# Nanobody variants against the ATP synthase epsilon chain

How does a binder cover an exposed hydrophobic patch while accommodating the charges around it? That was the problem posed by the ATP synthase epsilon chain from Chelativorans sp., where beta strands present methionine, phenylalanine, leucine and valine close to acidic and basic side chains. Burying nonpolar surface is generally favorable, but a charged group stripped of water needs a new partner.

The target sequence: MAKTFTFELVSPERLLLSEEVEQVVIPGTEGEMTVMAEHAPVMTGIKPGVITVVRAGSEREQFVVFGGFADITPDGCRLLAESATRVKELDRADLARRIEEVRAEVQGARDHETRTKAEEFLGQLTTLEGALLPA

The starting nanobody, 117 residues long: EVQLVESGGGLVQPGGSLTLSCAASGFTIRNAMVAWYRQAPGKKRELVAFINTYGRTRYMDSVKGRFTISRDNAKNSVYLQMNSLRAEDTAVYYCAAYDFEKYYNSWGQGTLVTVSS

Predicted starting complex, target first:
């Protein structure tokens, strides 16, 4: 049996997850990392991507994150996301609506920095849309 | 050449106030999410507050209503206003930033806050 550790996934708007898990796979800026109990202490940036959480019984759940930090210790991991959502809360219509909202933000942006961030987010959403559809 | 420098720590009496500053150089803070952490002697490092690139904030329950995080993009800085300080707020405070434009993170050296009579 694998030991568990506390995983928290937090954005400024809400706490998405706070529970004991066996494993979390995170898209660190230096490369993908697998976090388990007793992991050496490390802090890493998080690039946009998918977080995979593995619970007891090999149950898996996925989250989309759009940048952040992960603070990893032997007892736990807190991931501070710029924004995040559960993949299972995305449906096709909701994802399409989010894509159109962000597309409008790109078109309405008044400065380079705002437009670039919106364009990157749009790219991430459209990539996720493609991954959710059969070829 | 990318640096975060904390300042503003010191000795203060219970109930007092301090403002911590986190000044960035080598990148623009406008594109960064910034968090304040603290570590007391013999304790694990813990999150205090963070602010995203759009100015949205979140605080640990133990500091809500007493601490305020803010950003001043013109001064390339982030601040932590600490009011109603208690002995348990004694710690080294660190700022940390994730720069979305350059896709890396930065850490400061820490500034000591001591709350004591």
């Amino acid at each position: 049996m694998a030991k568990t550790f506390t995983f928290e996934l937090v954005s400024p708007e809400r706490l998405l997850l706070s529970e004991e898990v066996e494993q979390v796979v995170i898209p660190g800026t230096e490369g993908e990392m697998t976090v388990m109990a007793e992991h050496a202490p490390v802090m890493t940036g998080i690039k946009p991507g998918v977080i995979t959480v593995v619970r007891a019984g090999s149950e898996r759940e996925q989250f989309v994150v759009f940048g952040g930090f992960a603070d990893i210790t032997p007892d736990g991991c807190r991931l501070l996301a710029e924004s995040a959502t559960r993949v299972k809360e995305l449906d096709r219509a909701d994802l399409a609506r989010r894509i159109e909202e962000v597309r409008a933000e790109v078109q309405g942006a008044r400065d380079h920095e705002t437009r670039t961030k919106a364009e990157e987010f749009l790219g991430q959403l459209t990539t996720l849309e493609g991954a959710l559809l059969p070829a | 050449e990318v640096q975060l420098v904390e300042s503003g720590g010191g000795l203060v009496q219970p109930g007092g106030s301090l403002t911590l500053s986190c000044a960035a150089s080598g990148f623009t803070i406008r594109n960064a999410m910034v968090a304040w952490y603290r570590q007391a002697p013999g304790k694990k490092r813990e999150l205090v507050a963070f602010i995203n690139t759009y100015g949205r904030t979140r605080y640990m329950d133990s500091v809500k209503g007493r601490f305020t995080i803010s950003r001043d993009n013109a001064k390339n800085s982030v601040y932590l206003q600490m009011n109603s300080l208690r002995a348990e707020d004694t710690a080294v405070y660190y700022c940390a930033a994730y720069d979305f434009e350059k896709y890396y993170n930065s850490w400061g050296q820490g500034t000591l806050v001591t709350v004591s009579s």

No experiments were involved, and all structures and binding effects here are computational predictions. Numbering runs sequentially along each chain and follows no antibody scheme.

In the starting model, the binder's CDR2 loop lay against target P12, E13 and E82, CDR3 covered target G45 and F69, and the framework reached target M43 and D71. Each candidate was made from the parent, meaning the best design up to that point.

1. The model output for N105Q was greatly improved binding. In CDR3, N105 had rested against target G45 and F69, whereas the longer glutamine only grazed target M43 and F69. Meanwhile, the backbone of binder F100 gained a hydrogen bond to target K117, binder Y103 reached target T29, and some framework packing was lost. The benefit may have come from CDR3 settling differently. This candidate became the parent.

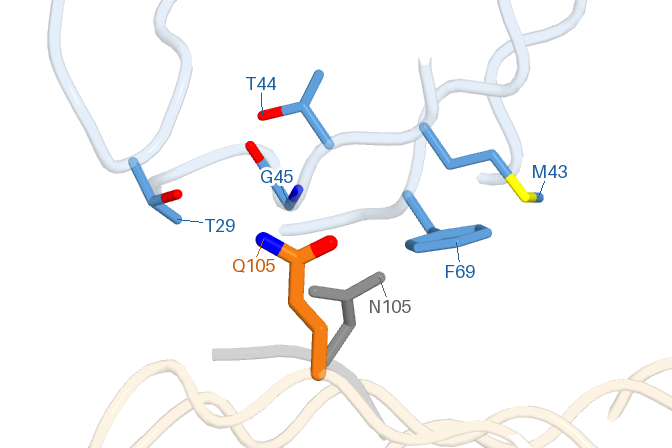
N105Q near target M43, G45 and F69, with the old binder laid onto the new pose, the old side chain gray, the new one orange and target residues blue. In every panel, a dashed line is a polar contact in that particular model; a bond that most other predictions lack is treated as absent in the text.

2. Against the parent, Y103F was predicted to be probably worse. This CDR3 tyrosine had touched target T29, K47 and K117. Without its hydroxyl, the ring lay against target E113 and K117, and binder F100 lost its backbone hydrogen bond. That loss could have outweighed the packing gained elsewhere around target F69.

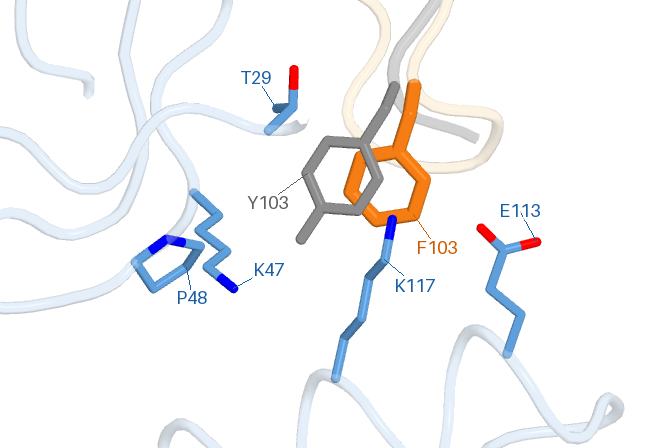
Y103F beside target T29, K47, E113 and K117.

3. Once Y98F was made, the binder was expected to grip the target far more loosely than the parent did. Y98, in CDR3, had leaned on target F69. Only a hydroxyl was removed, yet the candidate could not be placed reliably, so the contacts offered no explanation.

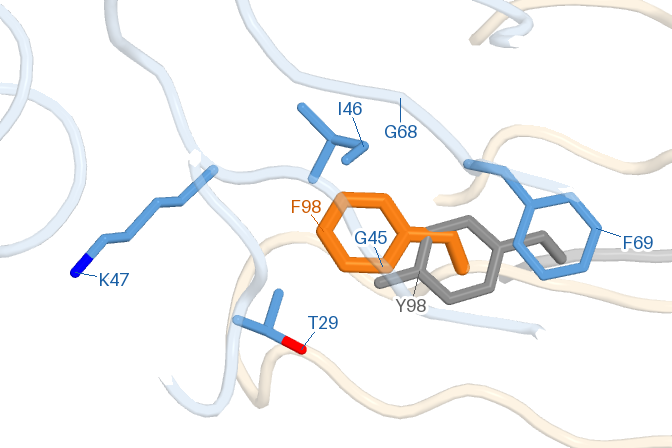
Y98F with target T29, G45, I46 and F69.

4. The prediction for T53H/R56I/Y103D was severely impaired binding. In CDR2, T53 had hydrogen-bonded to target E82 and R56 had touched target P12, while Y103 in CDR3 had met target T29, K47 and K117. No trustworthy pose emerged, and the damage could not be assigned to any one mutation.

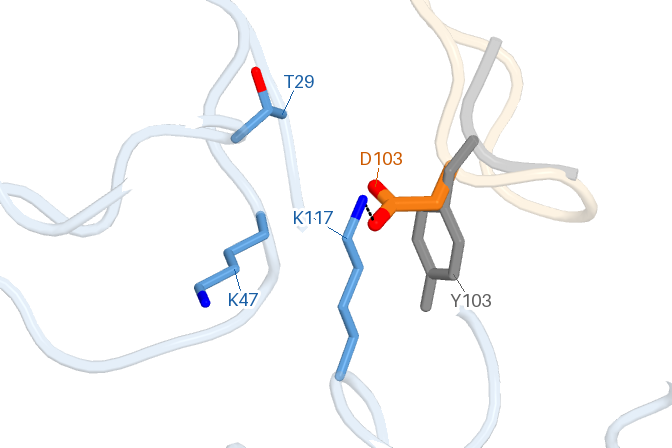
Y103D with target T29, K47 and K117, the old binder laid onto the new pose.

5. Compared with the parent, Y98H was computed to be far worse. The smaller, more polar histidine touched target G45 in place of F69. Binder F100 lost its hydrogen bond to target K117, and binder Y103 left target T29. Both contacts had arrived with N105Q, suggesting that histidine disturbed that arrangement of CDR3.

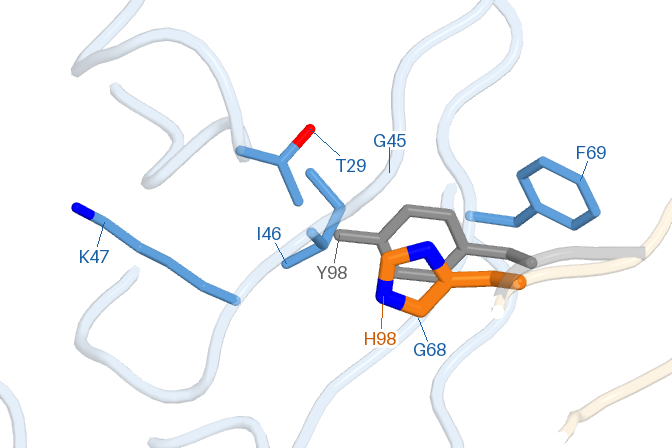
Y98H among target T29, G45 and F69.

6. With M33Y/R58D/Q105M in place, the predicted grip was much looser than the parent's. M33 in CDR1 had covered target G68 and L80, R58 in CDR2 had lain along target V10, P12, R14 and L15, and binder Q105 had made only glancing contact. Added bulk or the charge reversal might have been responsible, but there was no dependable pose to inspect.

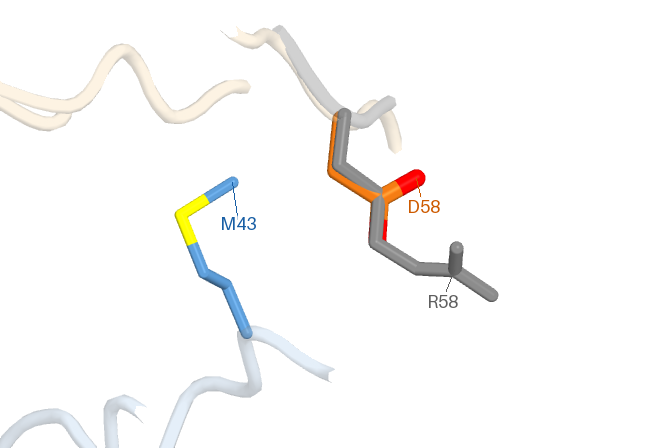
R58D and target M43, with the old binder superimposed on the new pose.

7. Modelling R58L gave weaker binding. Leucine is hydrophobic but lacks arginine's reach and charged tip. It left the target patch around V10 and P12 and appeared against target M43, T44 and F69, with the whole binder docked differently. The arginine seemed to help set the orientation.

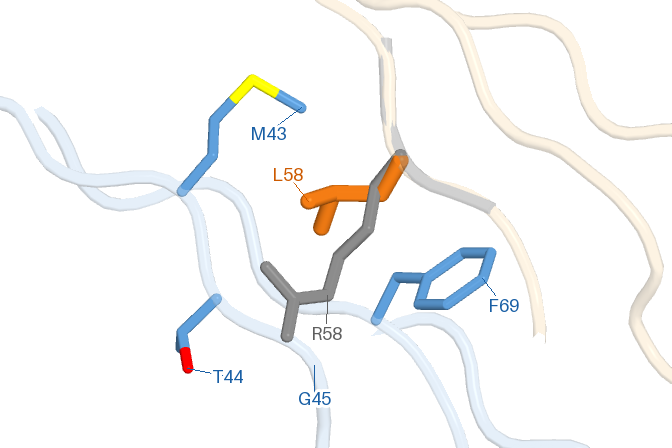
R58L near target M43, T44 and F69, with the old binder laid onto the new pose.

8. Set against the parent, Y103R was predicted to be much worse. The mutation put a positive charge where an aromatic ring had lain against two target lysines, K47 and K117. Repulsion was a plausible cause, though the modelled complex was too uncertain to confirm it.

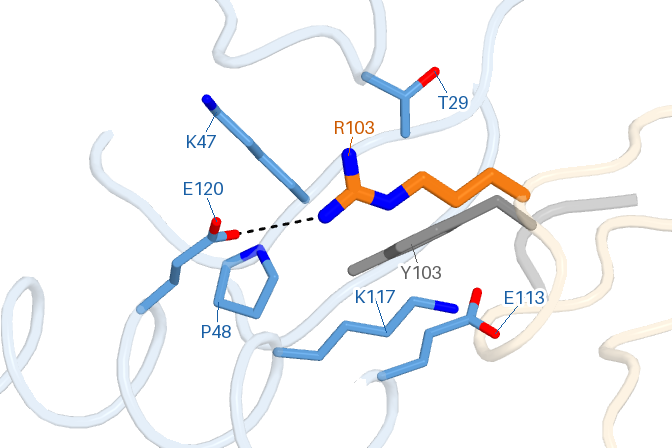
Y103R with target K47, E113, K117 and E120.

9. After A35E/F50Y/Q105H, the binder was expected to hold on far more weakly than the parent. F50 in CDR2 had nestled against target V10, S11, P12 and L80, while A35 in CDR1 and Q105 in CDR3 had little or no contact. Adding a charge and a hydroxyl near nonpolar surface may have been costly, but the pose was unresolved and the effects were inseparable.

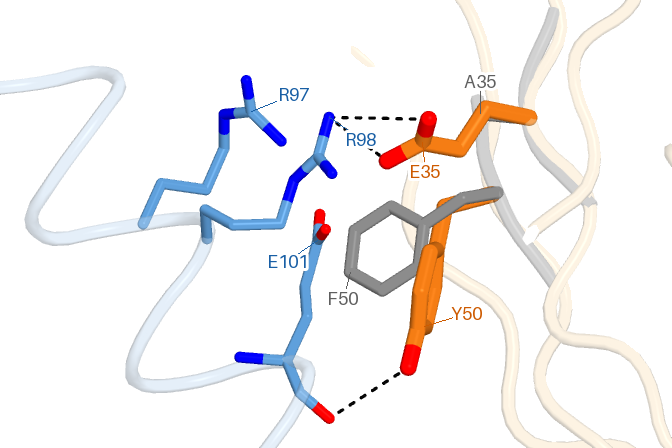
F50Y and A35E with target R97, R98 and E101, the old binder overlaid on the new pose.

10. The model output for N52M was impaired binding. N52, in CDR2, had touched target P12 and E82 and hydrogen-bonded to the latter's backbone. Methionine kept the packing but could not supply that bond, and neighboring binder T53 lost its hold on target E82. A small polar network appeared to have come apart.

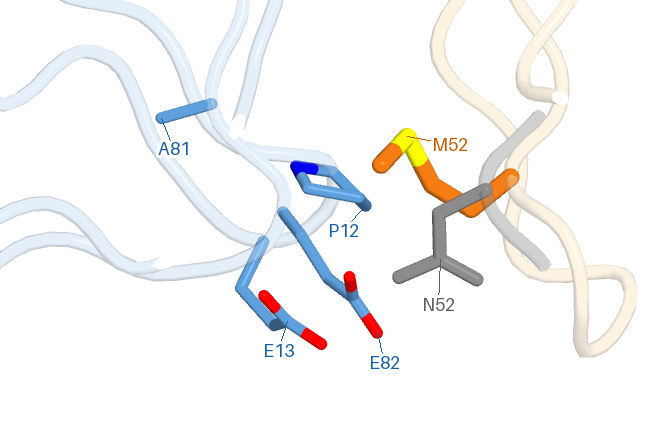
N52M beside target P12, A81 and E82.

11. Relative to the parent, N52R was computed to be far worse. Arginine retained the asparagine's packing and its bond to the target E82 backbone, and added a salt bridge to target E13. These local contacts did not explain the result. Across the interface, however, binder F100 lost target G68 and K117, so accommodating the long side chain may have had a distant cost.

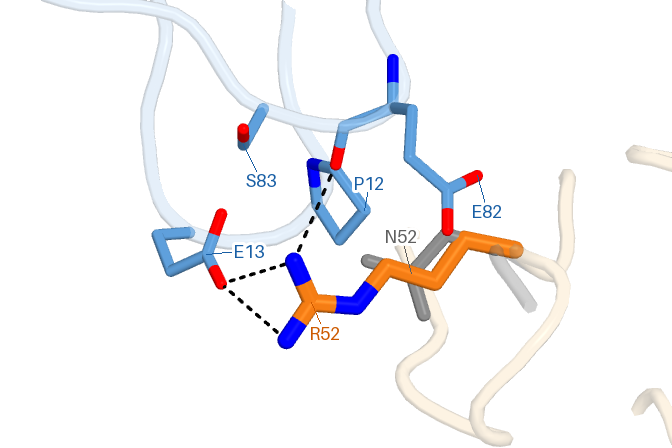
N52R beside target P12, E13 and E82.

12. Once R58A was made, the modelled grip was looser than the parent's. Cutting the side chain back to a methyl group removed its contacts with target V10, P12, R14 and L15, and the binder reoriented to put the alanine against target F69. Like the leucine variant, this suggested an anchoring role for arginine.

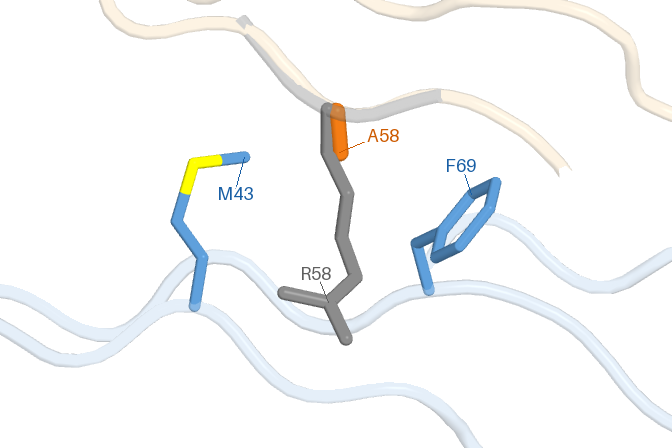
R58A near target M43 and F69, with the old binder laid onto the new pose.

13. The prediction for Y54R/T57A/Y103F was improved binding. In CDR2, position 54 went from brushing target E82 to sitting near the like-charged target R98, and position 57 still only skimmed target P12. Binder F103 kept target T29 and K117 but lost K47. Elsewhere, binder M33 gained target F69 and binder L47 gained target R78, while binder F100 lost its hydrogen bond. The contacts gave no clear cause, and Y103F alone had probably hurt, so the credit belonged to the combination. All three mutations passed into the new parent.

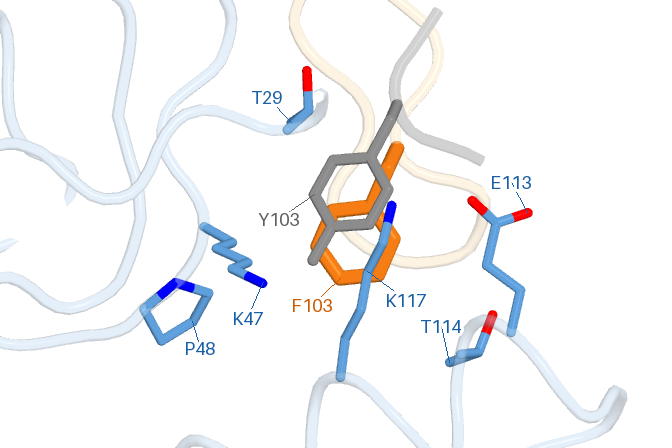
Y103F with target T29, K47, T114 and K117.

14. Against this parent, T53H was predicted to be worse. Histidine preserved threonine's packing and hydrogen bonds with target E82. Although some contacts formed elsewhere, binder L47 lost target R78 and binder F100 lost target G67 and G68. The larger ring perhaps kept its partner by shifting the rest of the interface.

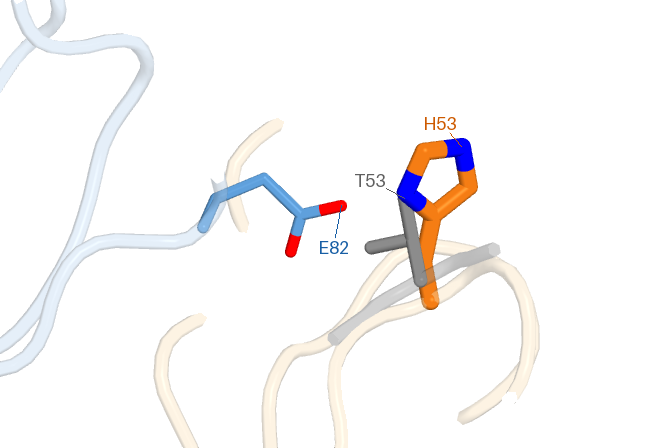
T53H next to target E82.

15. With Q105W, the binder was expected to grip about as tightly as the parent. Glutamine had by now settled against target F69, whereas tryptophan lay on target M43. A salt bridge between binder K44 and target D75 also disappeared. The extra aromatic surface brought no evident net benefit, and glutamine stayed.

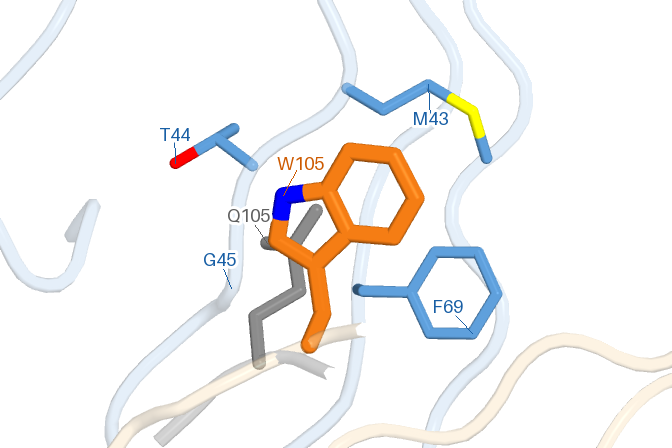
Q105W near target M43, G45 and F69.

16. Modelling Y98G gave slightly improved binding. Tyrosine had covered target T29, G45 and F69, while glycine scarcely reached F69. Binder F103 now lay across target M43, T44, G45 and F69, and CDR1 gained packing, although binder F100 gave some up. Removing the side chain may have let CDR3 repack in a way that the phenylalanine and histidine rings, tried in an earlier parent, did not allow. This candidate became the parent.

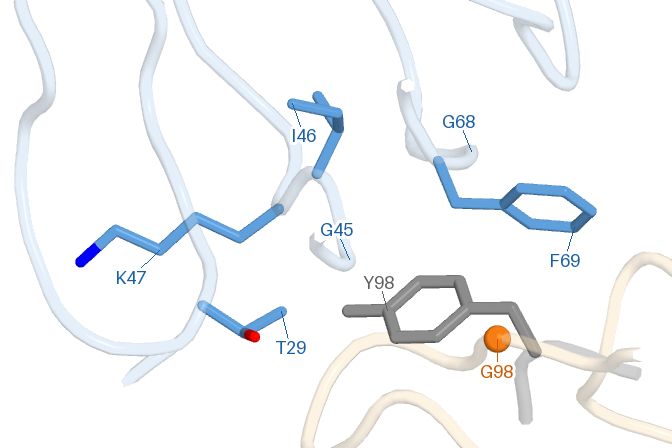
Y98G with target T29, G45, I46 and F69.

17. Compared with that parent, F103T was computed to be roughly equivalent. Threonine gave up the ring's contacts with target M43, T44, G45 and F69, and hydrogen-bonded to target T29 and E30 instead. Binder A96 picked up target M43 and F69, which may have helped balance the exchange. The parent kept F103.

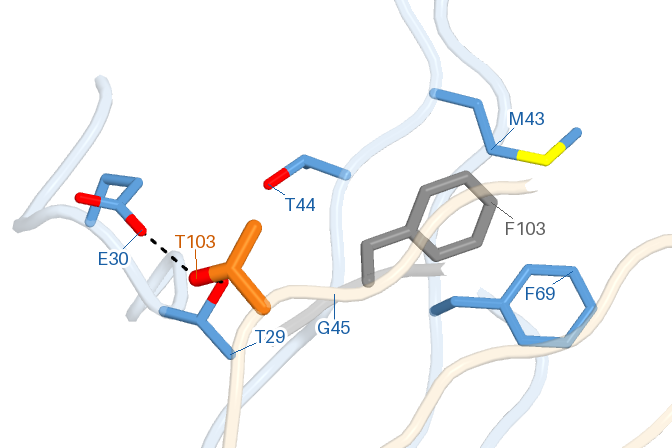
F103T among target T29, E30, M43 and F69.

18. After R54D/F103Y/Q105N, the predicted hold was far looser than the parent's. The binder adopted another pose, in which its D54 had no steady partner and its Y103 touched target L16. Binder N105 occupied target V10, S11, P12 and L80, previously the seat of binder F50, and bonded to the target A81 backbone. No single mutation could be blamed for the rearrangement.

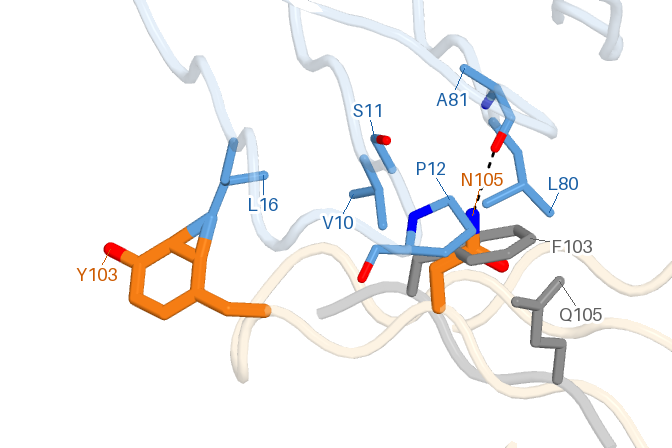
Q105N and F103Y near target P12, L16, L80 and A81, with the old binder laid onto the new pose.

19. The model output for R56K was essentially unaltered binding. Lysine stayed against target P12 but lost arginine's salt bridge to target E13. Other contacts shifted too, with binder T28 and R30 reaching target E113 and T114, respectively. Either the salt bridge mattered little or the new contacts offset its loss. The parent was retained.

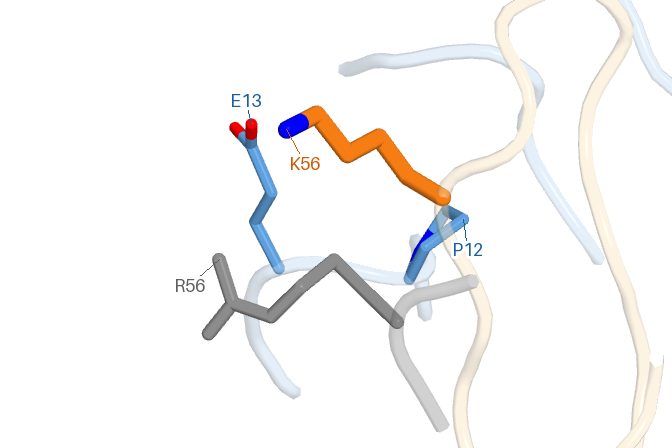
R56K beside target P12 and E13.

The best design overall was candidate 16, which carried Y54R/T57A/Y98G/Y103F/N105Q. It was predicted to bind far better than the start, with a confidently modelled interface.

Its sequence: EVQLVESGGGLVQPGGSLTLSCAASGFTIRNAMVAWYRQAPGKKRELVAFINTRGRARYMDSVKGRFTISRDNAKNSVYLQMNSLRAEDTAVYYCAAGDFEKFYQSWGQGTLVTVSS

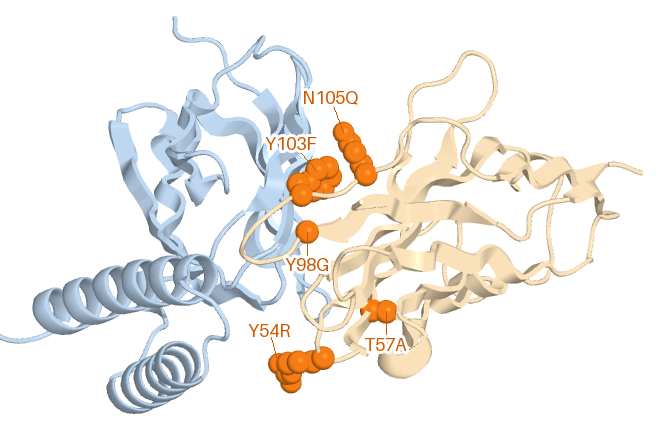
The final complex, with the target pale blue, the binder pale orange and side chains that differ from the start shown as orange spheres.

For this target, the predictions favored nonpolar and aromatic cover over the exposed strands. Binder M33, A35, Y37, F103 and W107 shared the surface around target M43 and F69, while binder L47 and F50 met target L80, with F50 extending to target V10 and P12. Apart from 103, these positions were never varied alone, so their importance was inferred mainly from the structures.

In CDR2, the predictions favored compact polar side chains, N52 and T53, hydrogen-bonding to target E82, and the long arginine at 58 lying along target V10, P12 and R14. Either arginine or lysine served at binder position 56.

Preferences in CDR3 depended more on context. Glutamine at 105 was predicted to be much better than asparagine, and tryptophan later matched it. Glycine at 98 gave a small advantage, after which position 103 accepted either a phenylalanine for packing or a threonine for hydrogen bonding.

The predictions argued against larger side chains at binder positions 52 and 53, short nonpolar ones at 58, phenylalanine or histidine at 98, and arginine at 103 near the target's lysines. They also favored judging each mutation across the whole interface, since a new salt bridge could accompany a large predicted loss and the removal of an entire ring a slight gain.